The target was an acyl-CoA thioester hydrolase from Gammaproteobacteria, an enzyme of the kind that cleaves acyl groups from coenzyme A.

Target sequence: MQNPIHQYDFRVYYEDTDAGGIVYYANYLKFLERARTEWLRSFGIEQHGLLEQNIGFVVKRVEMDYIAAAKFDDVLHVNTQIIELKRASMLFKQQIINSNNISLVSAQIRVACVDLKKMKPIAIPAFILGEISSVI

The site lay along an exposed β-strand, from Phe57 to Tyr66, together with a neighbouring helix and nearby loops. The strand offered backbone hydrogen bonds and a mixture of hydrophobic and charged side chains. The binder was an 82-residue miniprotein.

Starting sequence: HEEPARARARLREFFEEFAEAVRAARARPGRFRQRIDIVLHDDHVEIDVEIRDPGSDDPADVVFFSIRLDREEFLAFLAELQ

Structure prediction before any mutation:
Amino acid sequence: MQNPIHQYDFRVYYEDTDAGGIVYYANYLKFLERARTEWLRSFGIEQHGLLEQNIGFVVKRVEMDYIAAAKFDDVLHVNTQIIELKRASMLFKQQIINSNNISLVSAQIRVACVDLKKMKPIAIPAFILGEISSVI
Amino acid sequence: HEEPARARARLREFFEEFAEAVRAARARPGRFRQRIDIVLHDDHVEIDVEIRDPGSDDPADVVFFSIRLDREEFLAFLAELQ
């Protein structure tokens, strides 16, 4: 049984691309991060409120396959699925697909919940863990 | 957003190495895989980056680099990513 897949859609603008109209590779990490932010928001969880409490979700590990390039004016679909929920971390499977249903990027990303003041992993707050557990 | 001059210099070095590794991978035909590990220690943070062709077994085809950041440098790094 698969966990729900969240979709975040956006258009590639010129500022995202090099002179040839090809998306800079570093921007794919930003697209994936935005999708995870919107995934959290879909549970009513706002990261800015967590940051005020010195709680952040910090990337611990990225494994990303670059399959094909995205181009200026493409509409991209970023799919986000949680595939592992631990007490202090989450493992995401994310994919970027263009409007022709061609896979461009495939990634697995582990984020850890961190006390940003102490710079140490901490348990995911219970209210967040409860929201996520209720739908997976 | 304010960073010490040392933190900015080390971040610039890291981003330049990262950008060069991505450019090298982009020049190769086909797919490539990127792995990033961020390891928290008591008094520093290590960031390890590996870029490889998943279809190649040749160790010479693997680009690996790492940077060591103190706590303030890492916080500045996190702010740069957001």

The binder's first strand paired with the target's, with Phe32, Gln34, Ile36 and Ile38 making backbone hydrogen bonds to target Tyr66, Met64, Val62 and Lys60, respectively. Two binder helices supplied flanking contacts. Each variant was made from the best design so far, called the current lead, and all mutations were in the binder. Every structure and outcome here reflects a computed view of the interface rather than a laboratory measurement.

## Variant 1: Asp37 and Arg71

Mutating aspartate 37 to tryptophan and arginine 71 to aspartate was predicted to be far worse than the starting design. Asp37 had formed a salt bridge with target Arg61, and Arg71 had rested against target Met119. The variant could not be placed reliably on the target, and the loss of either interaction may have contributed.

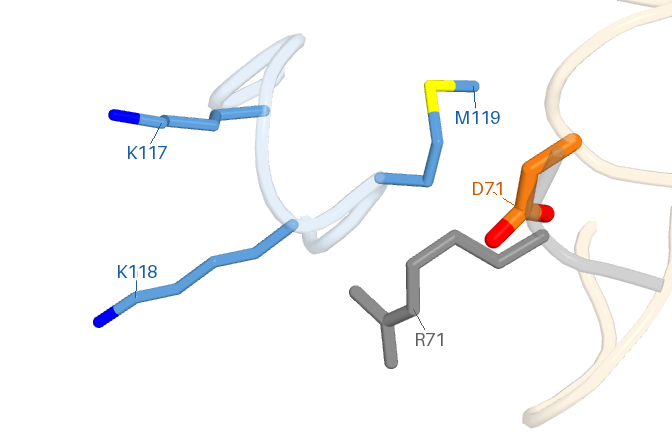
Arginine 71 to aspartate beside target Lys117, Lys118 and Met119, with the old side chain gray, the new one orange and target residues blue. Here and below, any dashes link polar atoms that lie close in one sampled model; the discussion ignores those that don't recur across predictions.

## Variant 2: Arg33, Gln34 and Asp37

Changing arginine 33 to tryptophan, glutamine 34 to arginine and aspartate 37 to tryptophan left a much weaker predicted binder. Arg33 had paired with target Glu63 and Asp65, Gln34 had hydrogen-bonded to target Tyr66, and Asp37 had paired with target Arg61. No dependable binding mode emerged, plausibly because bulky rings had replaced complementary charges.

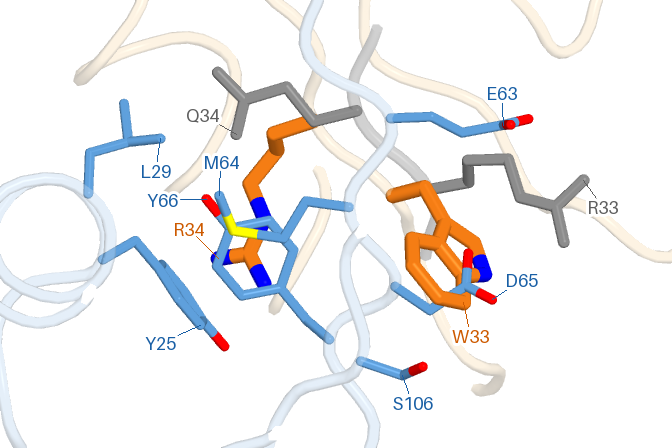
Glutamine 34 to arginine and arginine 33 to tryptophan, laid onto the earlier pose near target Glu63, Met64, Asp65 and Tyr66.

## Variant 3: Arg31 and Phe32

With arginine 31 to lysine and phenylalanine 32 to leucine, the modelled interface was about as good as that of the current lead, which was retained. Lys31 still touched target Ile67 but lacked the salt bridge to Asp65. Leu32 kept the backbone bond and packing with target Tyr66 while losing Tyr25. A new contact between binder Gln82 and target Glu33 may have offset these losses.

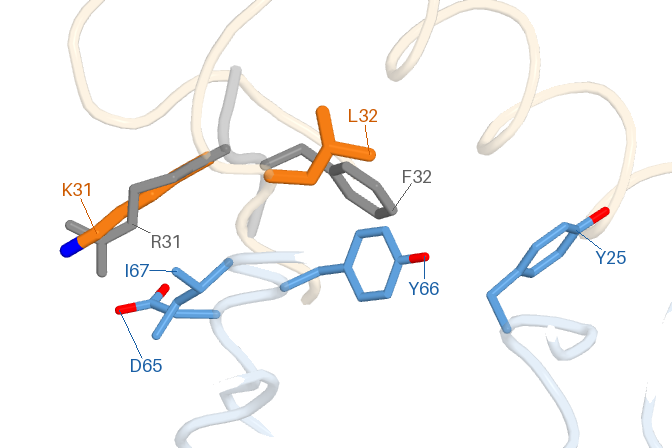
Phenylalanine 32 to leucine and arginine 31 to lysine, with target Tyr25, Asp65, Tyr66 and Ile67.

## Variant 4: Phe32, Leu40 and Phe74

Against the current lead, phenylalanine 32 to glycine, leucine 40 to glutamine and phenylalanine 74 to tyrosine gave a worse prediction. Phe32 had lain against target Tyr25 and Tyr66, Leu40 against target Met119, and Phe74 against target Val58 and Met119. The variant's position was uncertain, perhaps because hydrophobic packing had been disturbed at both ends of the strand.

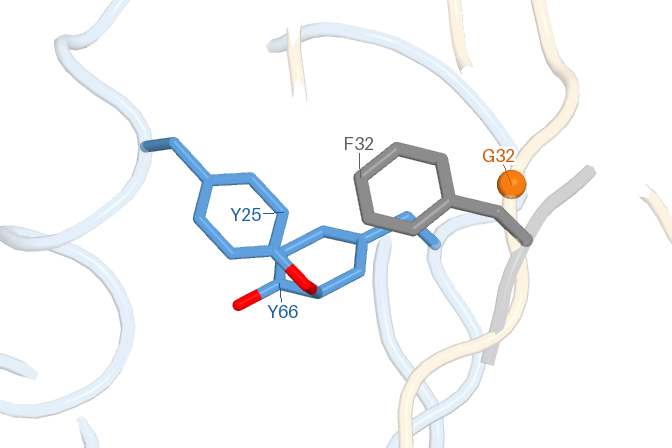
Phenylalanine 32 to glycine beside target Tyr25 and Tyr66.

## Variant 5: Val22 and Ile38

Mutating valine 22 to leucine and isoleucine 38 to aspartate weakened predicted binding. Leu22 preserved the contact with target Tyr25. Asp38 kept the contact with target Val59 and the backbone pairing with Lys60, and even added interactions with that lysine, while binder Leu78 reached target Leu116. The cost of stripping water from a carboxylate beside a valine may have outweighed these gains.

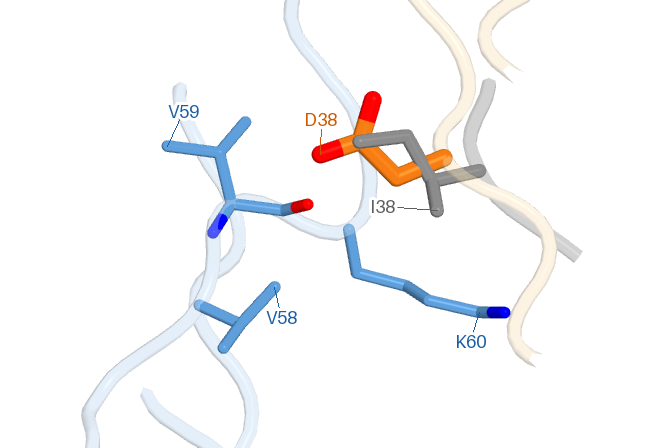
Isoleucine 38 to aspartate, with target Val58, Val59 and Lys60.

## Variant 6: Phe18

The computed interface for phenylalanine 18 to leucine was comparable to that of the current lead, and the mutation was not kept. Phe18 had made no consistent target contact. Leu18 reached target Tyr25, but binder Phe32 lost its contact with the same ring, suggesting an even exchange.

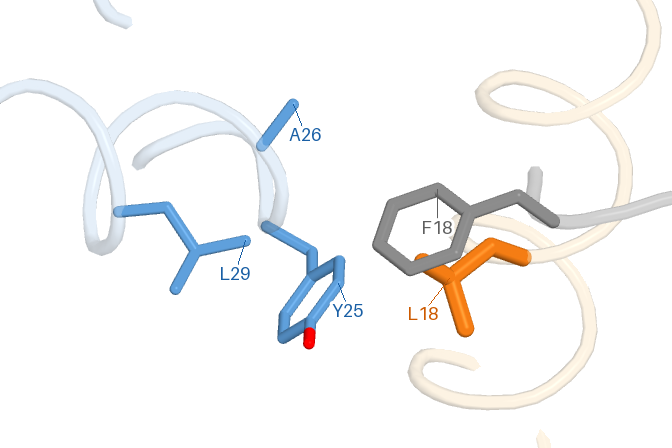
Phenylalanine 18 to leucine near target Tyr25, Ala26 and Leu29.

## Variant 7: Arg33, Ile38 and Phe74

Relative to the current lead, arginine 33 to asparagine, isoleucine 38 to aspartate and phenylalanine 74 to tryptophan were predicted to be far worse. The mutations removed the charge facing target Glu63 and Asp65, introduced one where Ile38 had met target Val59, and enlarged the ring that had touched target Val58 and Met119. Without a credible complex, these possible costs could not be separated.

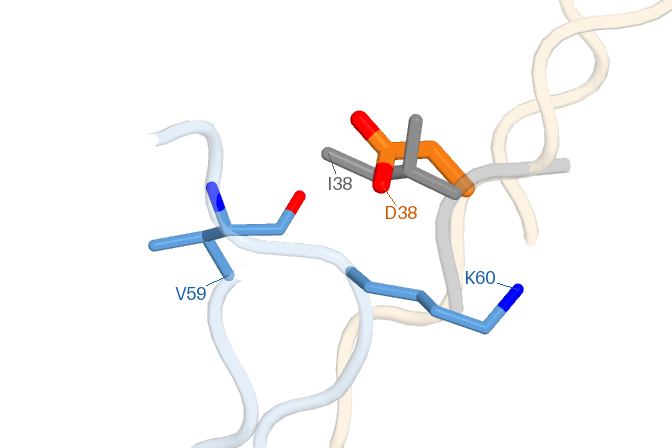
Isoleucine 38 to aspartate, laid onto the earlier pose beside target Val59 and Lys60.

## Variant 8: Phe32 and Ile38

Changing phenylalanine 32 to asparagine and isoleucine 38 to alanine produced a binder expected to be weaker. The original side chains had covered target Tyr25, Tyr66 and Val59, and the variant had no well-defined placement. Both replacements could still form backbone hydrogen bonds in principle, so strand pairing probably needed support from hydrophobic side chains.

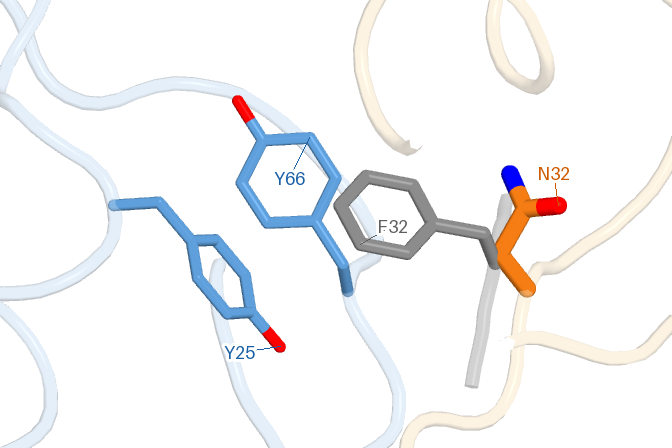
Phenylalanine 32 to asparagine beside target Tyr25 and Tyr66.

## Variant 9: Arg31 and Asp37

With arginine 31 to isoleucine and aspartate 37 to glutamine, the modelled interface was poorer than that of the current lead. The salt bridges to target Asp65 and Arg61 disappeared. Ile31 found no stable partner, Gln37 lay against target Glu63, and the binder sat differently, suggesting that the charge pairs had helped orient it.

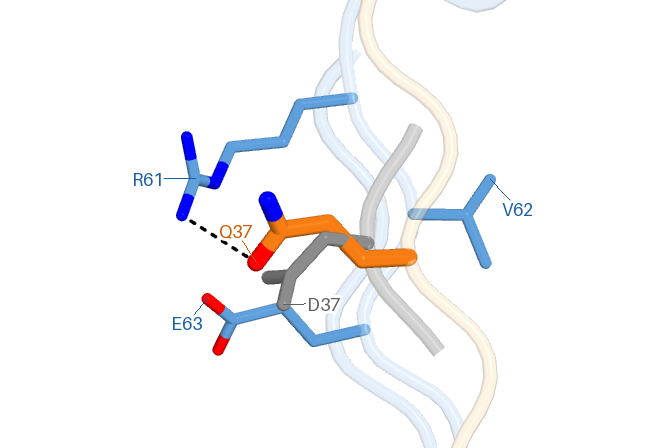
Aspartate 37 to glutamine near target Arg61, Val62 and Glu63, with the old binder laid onto the new pose.

## Variant 10: Leu75, Leu78 and Gln82

Compared with the current lead, leucine 75 to valine, leucine 78 to glutamine and glutamine 82 to arginine gave a better prediction, and all three were carried forward. Gln82 had lacked a steady partner, whereas Arg82 formed a salt bridge with target Glu33. Position 75 remained marginal, Gln78 preserved the contact with target Val58, and binder Ile38 gained packing against target Lys60. The new charge pair was the likeliest cause, although it was not tested alone.

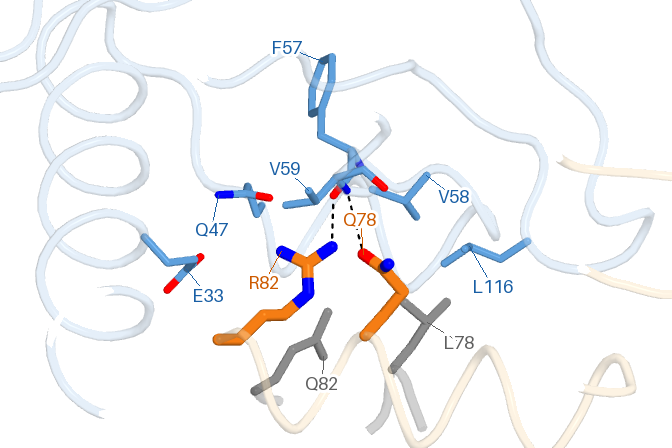
Glutamine 82 to arginine and leucine 78 to glutamine, with target residues including Glu33, Val58 and Leu116.

## Variant 11: Phe18, Arg35 and Glu80

Mutating phenylalanine 18 to asparagine, arginine 35 to lysine and glutamate 80 to lysine left predicted binding about the same, so the current lead stood. Lys35 still touched target Glu63 but lost the salt bridge and lay near the like charge of target Arg61. Positions 18 and 80 at most grazed the target, before and after. The bridge from position 35 appeared dispensable in this combination.

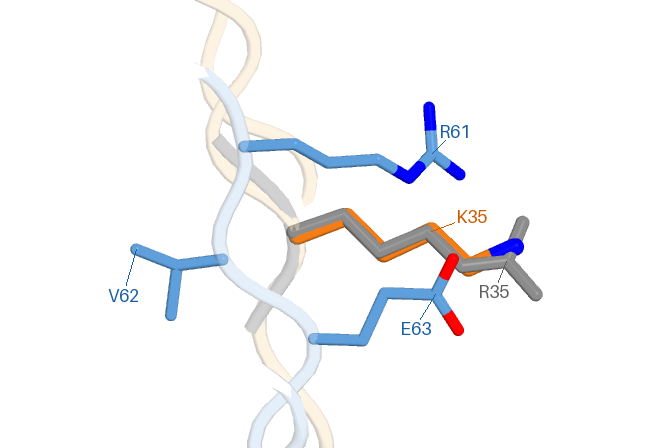
Arginine 35 to lysine beside target Arg61, Val62 and Glu63.

## Variant 12: Arg71

The computed interface for arginine 71 to methionine was worse than that of the current lead. Both side chains rested against target Met119, so the contacts did not explain the decline.

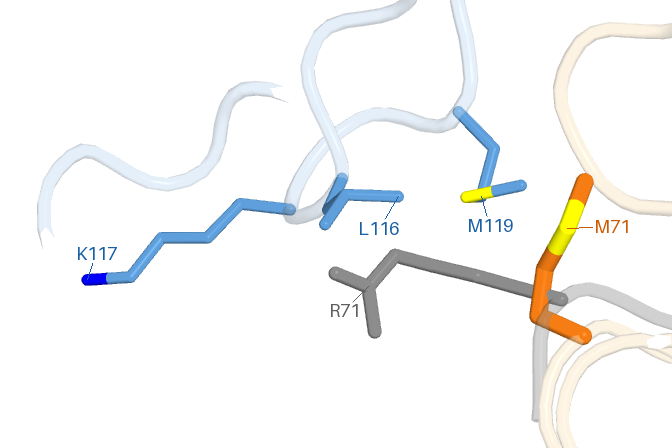
Arginine 71 to methionine, with target Leu116, Lys117 and Met119.

## Variant 13: Leu81

Leucine 81 to lysine was predicted to be worse than the current lead. Leu81 had brushed target Leu29, Lys30 and Glu33. Lys81 made no lasting contact, and binder Ile38 lost its packing against target Val59. Leucine may have helped seat the binder despite touching the target so lightly.

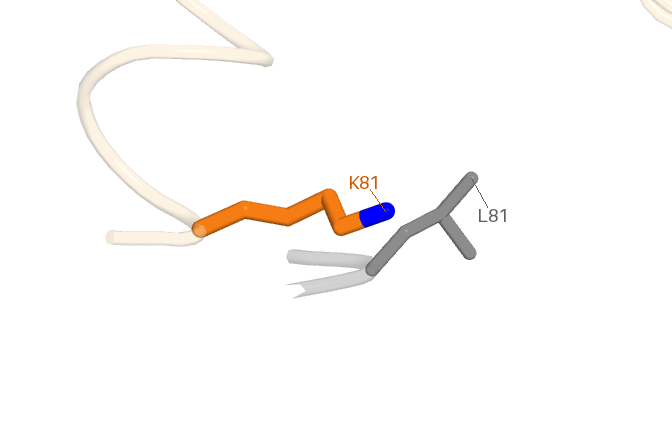
Leucine 81 to lysine, with the old binder laid onto the new pose and no target residue close enough to draw.

## Variant 14: Leu81

Changing leucine 81 to histidine made for a weaker predicted binder. His81 lost the light contacts with the target helix, and binder Phe32, Arg71 and Arg82 lost packing against target Tyr25, Met119 and Glu33, respectively. Arg71 did gain a hydrogen bond to the backbone of target Lys118. Both polar replacements at position 81 had thus altered distant contacts, consistent with a supporting role for leucine.

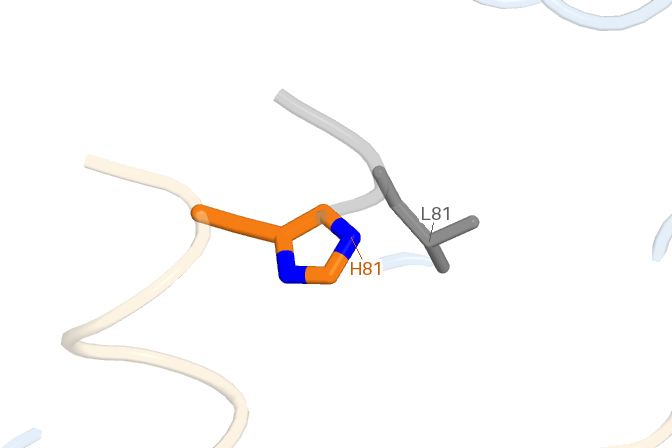
Leucine 81 to histidine, with the old binder laid onto the new pose and no target residue within drawing range.

## Variant 15: Gln34

The modelled interface for glutamine 34 to methionine was better than that of the current lead, and the mutation was kept. Gln34 had leaned on target Tyr66. Met34 instead packed against target Leu29 and Met64 while preserving the backbone bond to Met64. Binder Phe32 also gained contact with target Met64, and binder Leu40 with target Val114. A flexible, nonpolar side chain apparently suited the hydrophobic surface between the target's strand and helix.

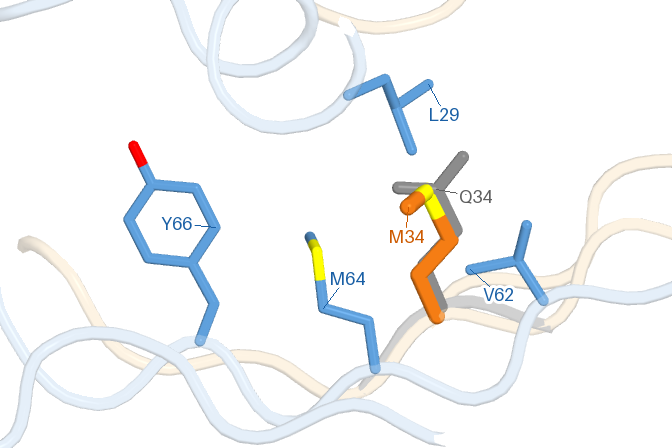
Glutamine 34 to methionine among target Leu29, Val62, Met64 and Tyr66.

## Variant 16: Glu80

Set against the current lead, glutamate 80 to glutamine gave a worse prediction. Both residues only skimmed target Lys30, but binder Phe32 lost contact with target Met64, and binder Asp42 lost a salt bridge to target Lys120. Reduced attraction to Lys30 was a doubtful explanation, since lysine at position 80 had been tolerated alongside other mutations in variant 11.

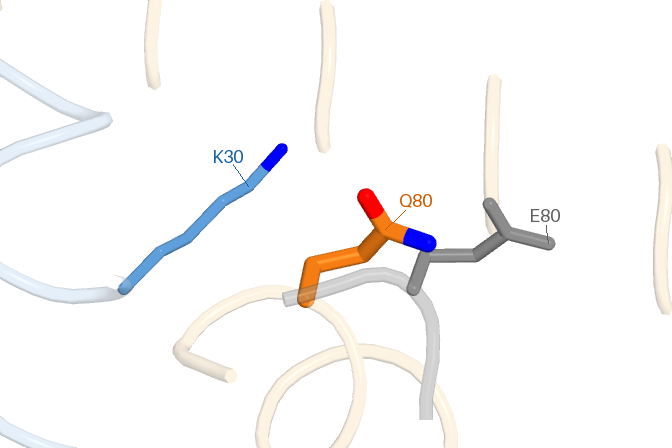
Glutamate 80 to glutamine beside target Lys30.

## Variant 17: Ile36 and Ile38

Mutating isoleucine 36 to methionine and isoleucine 38 to valine yielded a stronger predicted binder, which became the current lead. Met36 retained the packing and backbone bond with target Val62 and also reached Leu29. Val38 preserved the interactions with target Val59 and Lys60. In the binder's first helix, Phe14 gained contacts with target Ala26 and Leu29, and Phe15 with target Tyr24. Fuller coverage of the target helix probably helped, though neither mutation was tested separately.

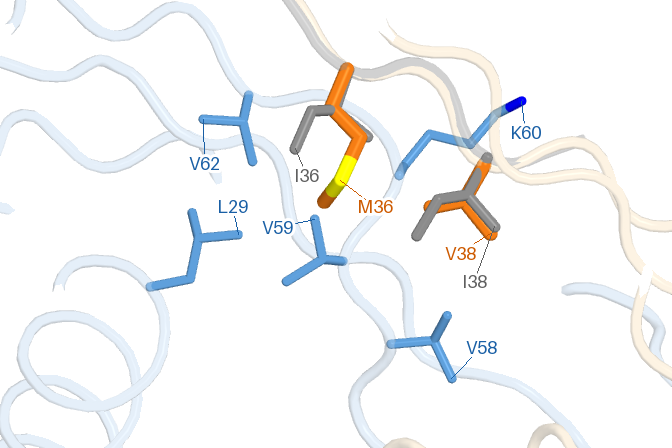
Isoleucine 36 to methionine and isoleucine 38 to valine, with target Leu29, Val58, Val59, Lys60 and Val62.

## Variant 18: Arg71

With arginine 71 to proline, the computed interface roughly equalled that of the current lead, and the mutation was not adopted. Pro71 still touched target Met119 but lacked arginine's hydrogen bond to the backbone of target Lys117. Neither that bond nor the positive charge seemed essential in this background.

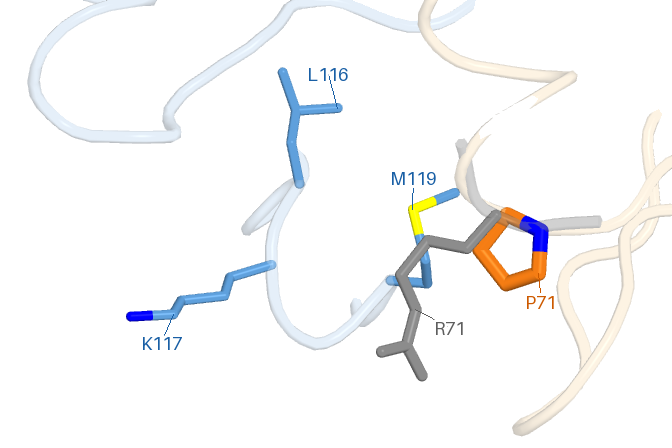
Arginine 71 to proline near target Leu116, Lys117 and Met119.

## The final design and the target's preferences

The best design was variant 17, predicted to be far better than the start. It carried Met34, Met36, Val38, Val75, Gln78 and Arg82.

Final sequence: HEEPARARARLREFFEEFAEAVRAARARPGRFRMRMDVVLHDDHVEIDVEIRDPGSDDPADVVFFSIRLDREEFVAFQAELR

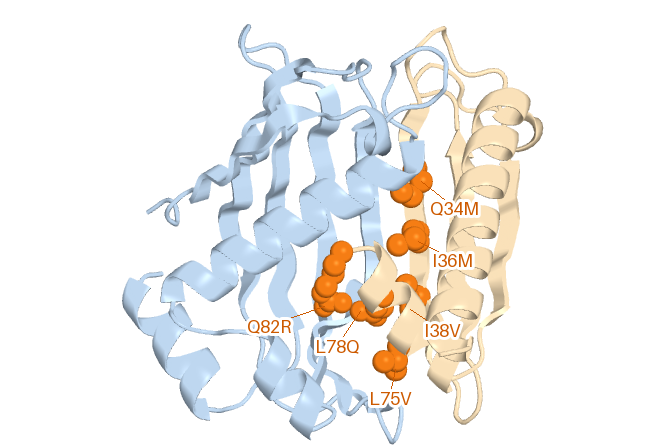
The whole final complex, with the target pale blue, the binder pale orange and side chains that differ from the start as orange spheres.

The predictions favored a binder strand paired with the target's through positions 32, 34, 36 and 38, each bearing a hydrophobic side chain. Phenylalanine at 32 covered target Tyr25 and Tyr66, and leucine was tolerated there. Methionines at 34 and 36 reached target Leu29, with the clearest evidence at 34, while valine or isoleucine at 38 suited target Val59. Around this core, binder Phe14, Phe15 and Phe18 lay against the target helix and its adjoining loop, and binder Leu40 and Phe74 met target Met119.

At the margins, the predictions favored complementary charges, with binder Arg31 and Arg33 facing target Asp65, binder Asp42 facing target Lys120, and binder Arg82 facing target Glu33. They also favored keeping Leu81 over lysine or histidine, and disfavored methionine at 71 and glutamine at 80. On the evidence of combined mutations, the changes to avoid were glycine or asparagine at 32, aspartate or alanine at 38, and the replacement of the strand's charges at 31, 33 and 37 with neutral or bulky side chains.